Target, a DUF1573 domain-containing protein from Saprospirales: MPLLLLLTALFTAYLPPETSVEWLSPTEHDFGEIDYNTPVTHFFEYRNTTGSPIVIDNVRPGCGCTAPEWSVVPLEPDSTAALKVVYDARKVGYFRVPIKVYFSSQRKAERLYIEGEVVDRSKPSVDN

Starting binder, a 64-residue minibinder: GSELDYEMYTWYEVYREKLGGGDPAINKAFDAFLAAKTDAEKQKYLDEFLKEHQKAADKHPYED

The predicted pose of the binder on its target:
């Protein structure tokens, strides 16, 4: 657990945390510089830390530019799965998109982020 | 066959944990699955279970 999360957990020690998974990679992904109109893909891997099978009930990205894909097969305790996320890169410039993931075992969404910068190298510079 | 049984039982665990196990329509579909004699009938009632579970889960509030 990151040190900042430990500090906030101390402030909320009187409220039980609600978590169903361990994310096996960072919950924020930076694609860096990506080409215009060239979709990019990332997988957010997680492990079921509950004692029962779980599913993802829904995934809500913050924009239609992001397409999630996940299995509808329940994930057994201690097993792992991945949420696939495809960003369409159809708007030039910086992006940072939140992604809310709703597990069957908790009421609070898990939050992920993707970010990057879309560049269009087909357009010449006008700074003559 | 056994793959359908495994899927139904793991989904039943999800349902019990999320919704408490008291939904009459979901329970009816589960009982029909248990009584089914063919894989085609089992698939039919698994599909009905998932449909009824989704209806009930959609009414369950999430915290944003």
């Amino acid at each position: 657990m990151p040190l900042l999360l430990l500090l906030t957990a101390l402030f909320t020690a009187y409220l039980p945390p609600e978590t169903s998974v361990e994310w096996l990679s960072p919950t924020e992904h930076d694609f860096g510089e990506i080409d215009y109109n060239t979709p990019v893909t990332h997988f957010f891997e997680y492990r079921n830390t509950t004692g029962s099978p779980i599913v993802i009930d829904n995934v809500r990205p913050g924009c239609g530019c992001t397409a999630p894909e996940w299995s509808v097969v329940p994930l057994e305790p201690d097993s792992t799965a991945a949420l696939k996320v495809v960003y369409d890169a159809r708007k030039v410039g910086y992006f940072r998109v939140p992604i809310k993931v709703y597990f069957s075992s908790q009421r609070k969404a898990e939050r992920l982020y993707i970010e990057g910068e879309v560049v269009d190298r087909s357009k010449p510079s006008v700074d003559n | 066959g056994s793959e359908l049984d495994y899927e139904m039982y793991t989904w039943y665990e999800v349902y019990r944990e999320k919704l408490g196990g008291g939904d009459p329509a979901i329970n009816k579909a589960f009982d029909a699955f248990l009584a089914a004699k063919t894989d085609a009938e089992k698939q039919k009632y698994l599909d009905e279970f998932l449909k009824e579970h989704q209806k009930a889960a959609d009414k369950h509030p999430y915290e944003d």

The site on the target comprised strand residues Ile56, Asp57, Asn58, Arg60, Lys100, Tyr102 and Phe103, with loop residues at 53–55, 70, 72–74, 76, 104 and 106–109. All structures and binding outcomes described here were computed, and none was measured. The starting binder, which served as the first running best, could not be placed reliably on the target.

## Variant 1: T10S+W11H+D64E

Consider T10S+W11H+D64E, which lowered predicted affinity relative to the running best. It shrank two side chains on the binder's helix 1 and lengthened the acidic residue at the end of its tail. Neither design had a dependable pose, so contacts could not explain the loss or assign it to one mutation.

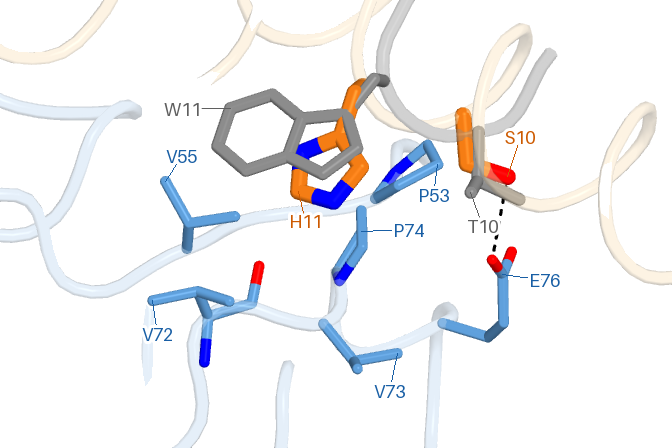
W11H and T10S near target Pro53, Val55, Val72, Val73, Pro74 and Glu76, with old side chains in gray, new ones in orange and target residues in blue. Throughout, dashed lines are the polar contacts of just the one model drawn; the text follows the consensus of the predictions, so the two can differ.

## Variant 2: E63R

When E63R was applied, predicted binding went down. The mutation reversed a charge in the binder's tail loop, but the pose remained uncertain and offered no structural explanation.

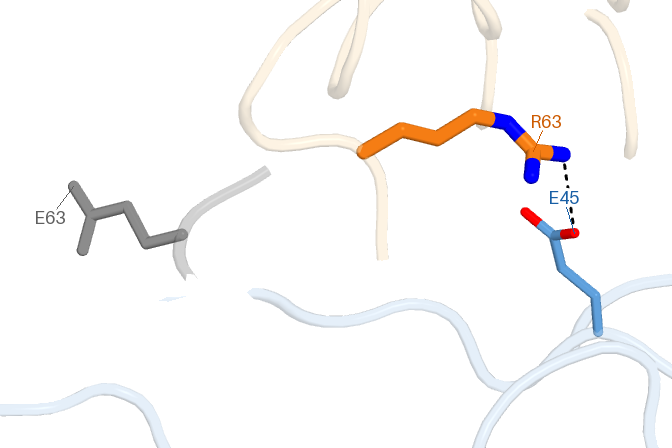
E63R and target Glu45, with the old binder laid onto the new pose.

## Variant 3: A57S

For A57S, predicted binding was far stronger than that of the running best, and the binder now adopted a well-defined pose. Its new Ser57, on helix 3, hydrogen-bonded to and rested against target Asn58, and made a backbone hydrogen bond with target Arg60.

Serine adds a hydroxyl to alanine with little extra bulk. That probably suited the polar amide of target Asn58 and helped fix the helix against the strand. A57S was carried forward.

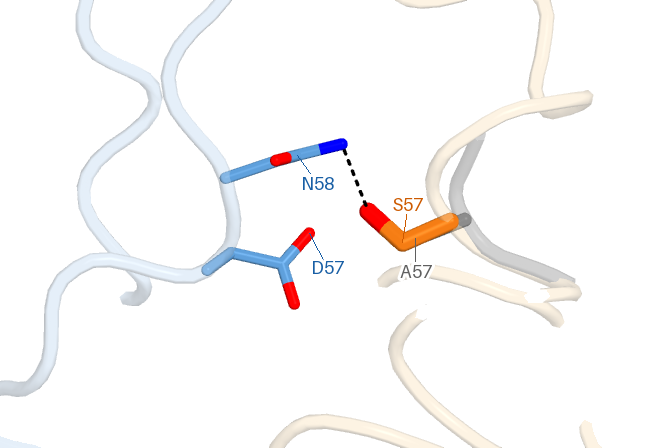
A57S beside target Asp57 and Asn58, with the old binder laid onto the new pose.

## Variant 4: H53L+Y62G+E63W

With H53L+Y62G+E63W, predicted affinity fell sharply, and the model could no longer place the binder. Binder His53, on helix 3, had hydrogen-bonded to target Asp57. In the tail, Tyr62 had done the same while lying against target Asp57, Asn58, Arg60 and Tyr102. Binder Glu63 had touched target Arg107 and Lys108, forming a salt bridge with the arginine.

The variant removed a polar side chain, a broad aromatic surface and a complementary charge at once. Any of these could have mattered.

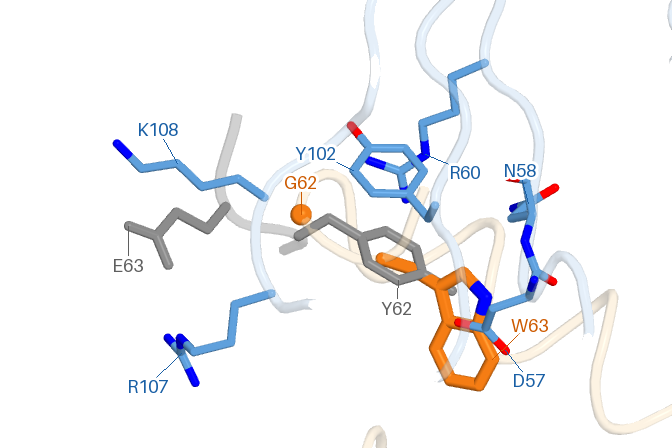
Y62G and E63W laid onto the earlier pose, near target Asp57, Asn58, Arg60, Tyr102, Arg107 and Lys108.

## Variant 5: T10F

The T10F binder was predicted to bind more tightly. On helix 1, Thr10 had reached only target Pro74, whereas Phe10 also covered target Pro53, Ile54 and Val55. A large nonpolar ring plausibly buried this hydrophobic patch better than a short, partly polar side chain.

Elsewhere, binder Lys18 gained a salt bridge to target Asp57, and binder His53 settled against that same residue. Binder Tyr6 gave up its contacts with target Pro53 and Glu76. T10F joined A57S in the running best.

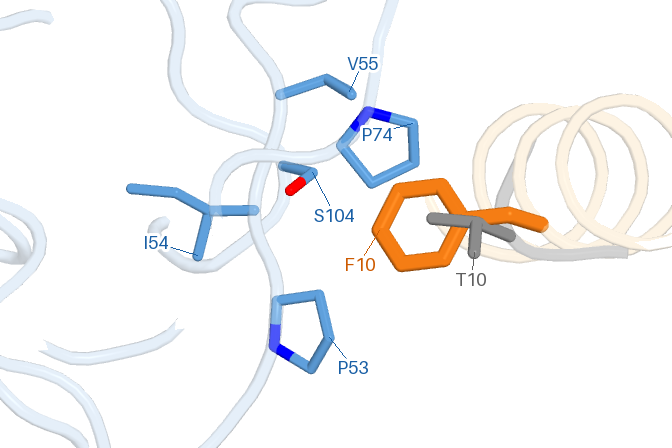
T10F among target Pro53, Ile54, Val55, Pro74 and Ser104.

## Variant 6: L50F

L50F left predicted binding about level with the running best. Leucine and phenylalanine at this helix 3 position both leaned on target Val72, so the larger ring found no new partner. Around target Asp57, a hydrogen bond from binder His53 appeared while the salt bridge from binder Lys18 disappeared. The mutation was not kept.

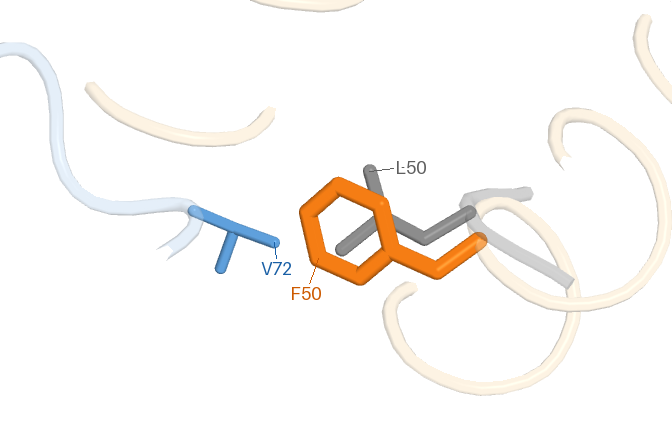
L50F next to target Val72.

## Variant 7: D23S+H53Y+K59R

Consider D23S+H53Y+K59R, which raised predicted affinity. Binder His53 had only rested against target Asp57, while Tyr53 both touched it and hydrogen-bonded to it. The binder's loop position 23 had no lasting target contact in either form, and its position 59, on helix 3, only grazed target Arg60 as lysine or arginine.

Binder Asp64 also came to lie against target Tyr102. Binder Gln54 lost its hydrogen bond to target Asn58, and binder Tyr62 lost a hydrogen bond to target Asp57 and its contact with Asn58. A tyrosine hydroxyl is a good donor for a carboxylate, but H53Y was never tested alone, so the gain belonged to the set. All three mutations were carried forward.

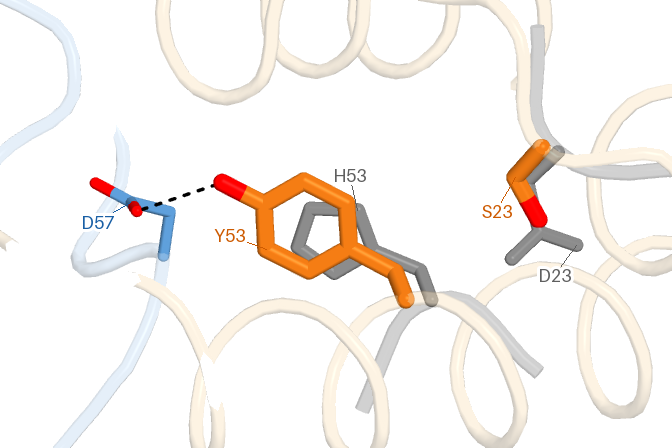
H53Y and D23S, with target Asp57.

## Variant 8: E7K

When E7K was introduced, predicted binding stayed essentially flat. Both side chains at this helix 1 position merely brushed target Val73 and Pro74. Those neighbors are uncharged, which may be why a charge reversal mattered so little. The running best kept Glu7.

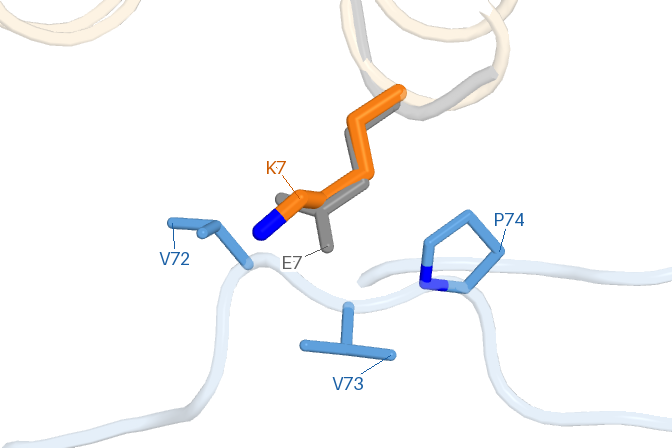
E7K near target Val72, Val73 and Pro74.

## Variant 9: D58Y

The modelled binding of D58Y was weaker than that of the running best. Binder Asp58, on helix 3, had hydrogen-bonded to target Asn58. Tyrosine lost that bond and lay against target Arg60, preserving the backbone hydrogen bond to the arginine.

Binder Tyr62 regained its hydrogen bond to target Asp57. However, binder Ser57 no longer rested on target Asn58, and binder Asp64 lost its packing with target Lys100 and its hydrogen bond to target Tyr102. A short hydrogen-bond acceptor apparently fitted this polar network better than a bulky ring.

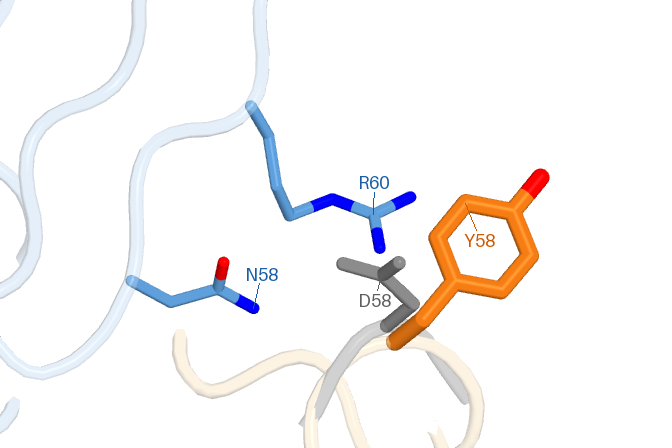
D58Y beside target Asn58 and Arg60.

## Variant 10: R59W

R59W lowered predicted affinity steeply and left the binder without a reliable pose. Binder Arg59 had made only glancing contact with target Arg60, so lost contacts did not explain the result. A rigid indole may have been harder to accommodate at the end of helix 3 than flexible, charged lysine or arginine.

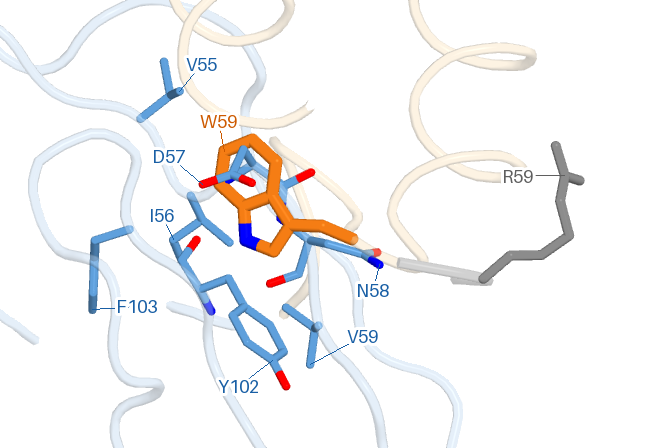
R59W laid onto the earlier pose, with target residues including Val55, Asp57, Asn58, Tyr102 and Phe103.

## Variant 11: K18Q

With K18Q applied, predicted binding dropped a long way and the pose became uncertain. Binder Lys18, on helix 1, had lain against target Asp57 and Ser104, formed a salt bridge with Asp57, and hydrogen-bonded to the backbone of target Phe103 and Gln106.

Glutamine can donate hydrogen bonds, but it is shorter and neutral. The site probably needed lysine's reach and its ammonium group, which could serve the carboxylate and backbone carbonyls together. The salt bridge alone was unlikely to be the whole reason, since L50F had lost it without a clear penalty.

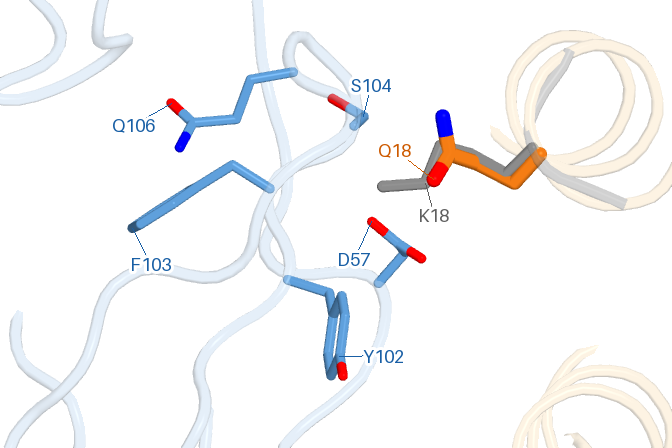
K18Q laid onto the earlier pose, near target Asp57, Tyr102, Phe103, Ser104 and Gln106.

## Variant 12: E7D+K18A+E63I

For E7D+K18A+E63I, predicted binding was much weaker, and no trustworthy pose emerged. Binder Glu7 had only skimmed target Val73 and Pro74, and binder Glu63 had only skimmed target Arg107 and Lys108. Alanine at binder position 18 could supply none of lysine's polar interactions around target Asp57. That made K18A a likely contributor in light of K18Q, although the other mutations may have added to the loss.

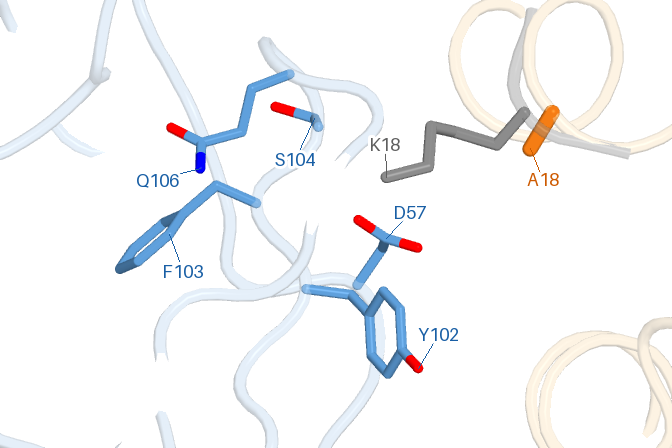
K18A laid onto the earlier pose, near target Asp57, Tyr102, Phe103, Ser104 and Gln106.

## Variant 13: F10M

Consider F10M, which greatly reduced predicted affinity and left the binder's placement unresolved. Binder Phe10 had spanned target Pro53, Ile54, Val55 and Pro74. Methionine is also hydrophobic, but it is narrow and flexible, which suggested that the patch favored the flat, rigid shape of the ring as well.

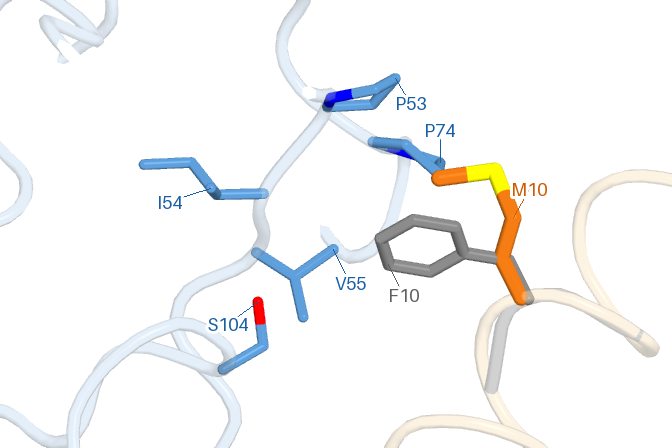
F10M laid onto the earlier pose, among target Pro53, Ile54, Val55, Pro74 and Ser104.

## Variant 14: F10Y+K55E+E63D

When F10Y+K55E+E63D was applied, predicted binding went down substantially, and the pose was again undefined. Tyrosine kept the ring at binder position 10 but added a hydroxyl, which may have been unwelcome at the nonpolar patch around target Val55. Binder Lys55, on helix 3, had no persistent target contact, and binder Glu63 had been at the fringe of target Arg107 and Lys108. The effects of the hydroxyl, the charge reversal and the shorter acid could not be separated.

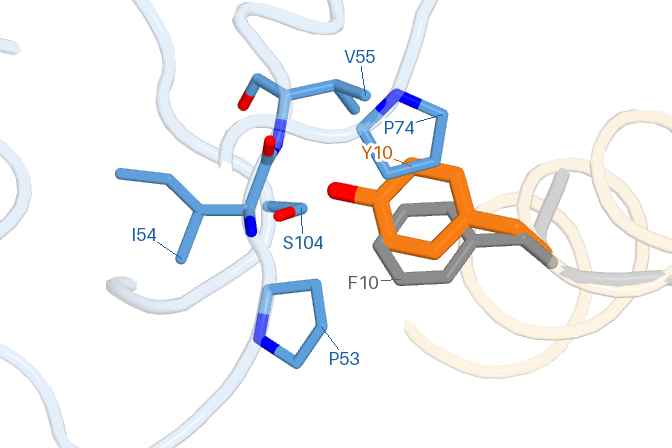
F10Y laid onto the earlier pose, among target Pro53, Ile54, Val55, Pro74 and Ser104.

## Variant 15: E63K

The computed binding of E63K was far weaker than that of the running best. Binder Glu63 had lightly touched target Arg107 and Lys108, whereas Lys63 held no stable contact with the target. So slight a contact did not by itself explain so large a drop. Repulsion from those basic target residues was one possibility, consistent in direction with E63R.

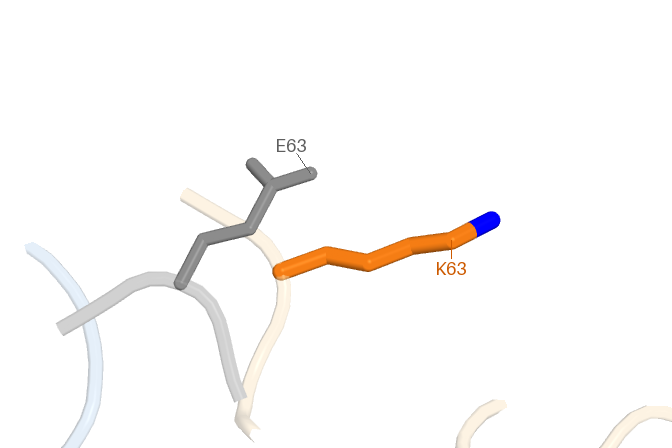
E63K, with the old binder laid onto the new pose and no target residue close enough to be drawn.

## Variant 16: D64W

D64W cut predicted affinity heavily. The binder's terminal Asp64 had nestled against target Lys100 and Tyr102, with a salt bridge to the lysine and a hydrogen bond to the tyrosine. Trp64 found no lasting partner, and the pose shifted. Binder Val14 left target Ser104, and binder Lys18 lost its packing with target Asp57 and its hydrogen bond to the backbone of target Gln106. The small acid had probably anchored the tail and helped orient the whole binder.

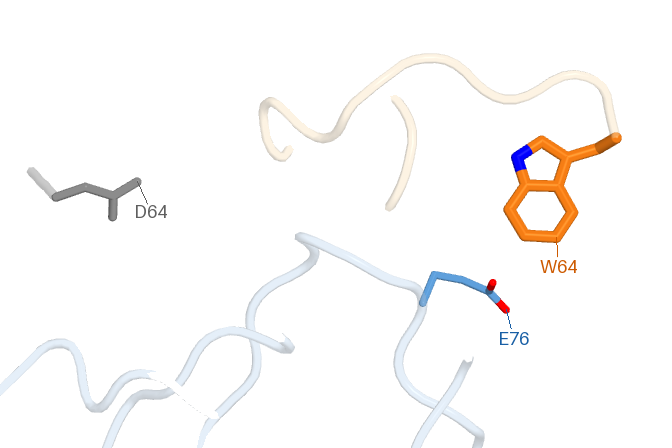
D64W and target Glu76, with the old binder laid onto the new pose.

## The resulting design

The best design overall was variant 7, carrying T10F+D23S+H53Y+A57S+K59R. It was predicted to bind far better than the starting binder, and its interface was modelled with confidence.

Its sequence: GSELDYEMYFWYEVYREKLGGGSPAINKAFDAFLAAKTDAEKQKYLDEFLKEYQKASDRHPYED

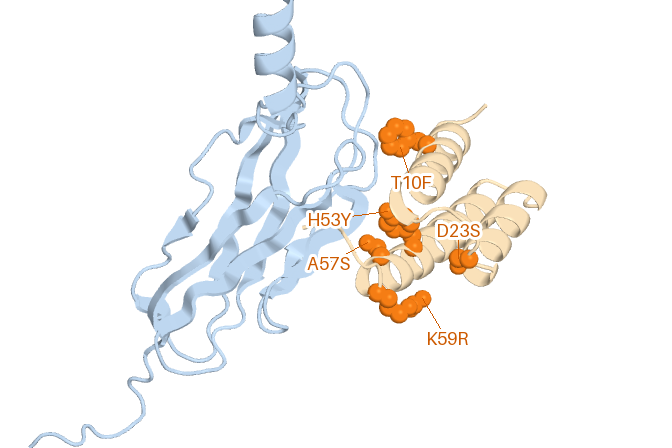
The whole final complex, with the target in pale blue, the binder in pale orange and side chains that differ from the start as orange spheres.

## What the target wants

The predictions favored nonpolar and aromatic side chains over the target's hydrophobic loops. Phenylalanine at binder position 10 covered target Pro53, Ile54, Val55 and Pro74. It was flanked by binder Tyr6 on target Pro74 and by binder Trp11, which touched target Val55, Asp57 and Val72 and hydrogen-bonded to the Val72 backbone. Binder position 50 accepted leucine or phenylalanine against target Val72.

Along the strands, they favored polar partners of the right length. Target Asp57 was met by binder Lys18 and Tyr53, with binder Val14 alongside, and the lysine also reached the backbone of target Phe103 and Gln106. Target Asn58 suited the binder's short Ser57 and Asp58, which joined binder His60 in backbone hydrogen bonds with target Arg60. In the tail, binder Tyr62 lay on target Arg60 and Tyr102, and binder Asp64 paired with target Lys100 and Tyr102.

The predictions argued against methionine at binder position 10, loss of the lysine at 18, bulky aromatics at 58, 59 or 64, and positive charge at 63. Binder position 7 tolerated a charge reversal, but positions 59 and 63 showed that a residue with little direct contact was not necessarily free to change.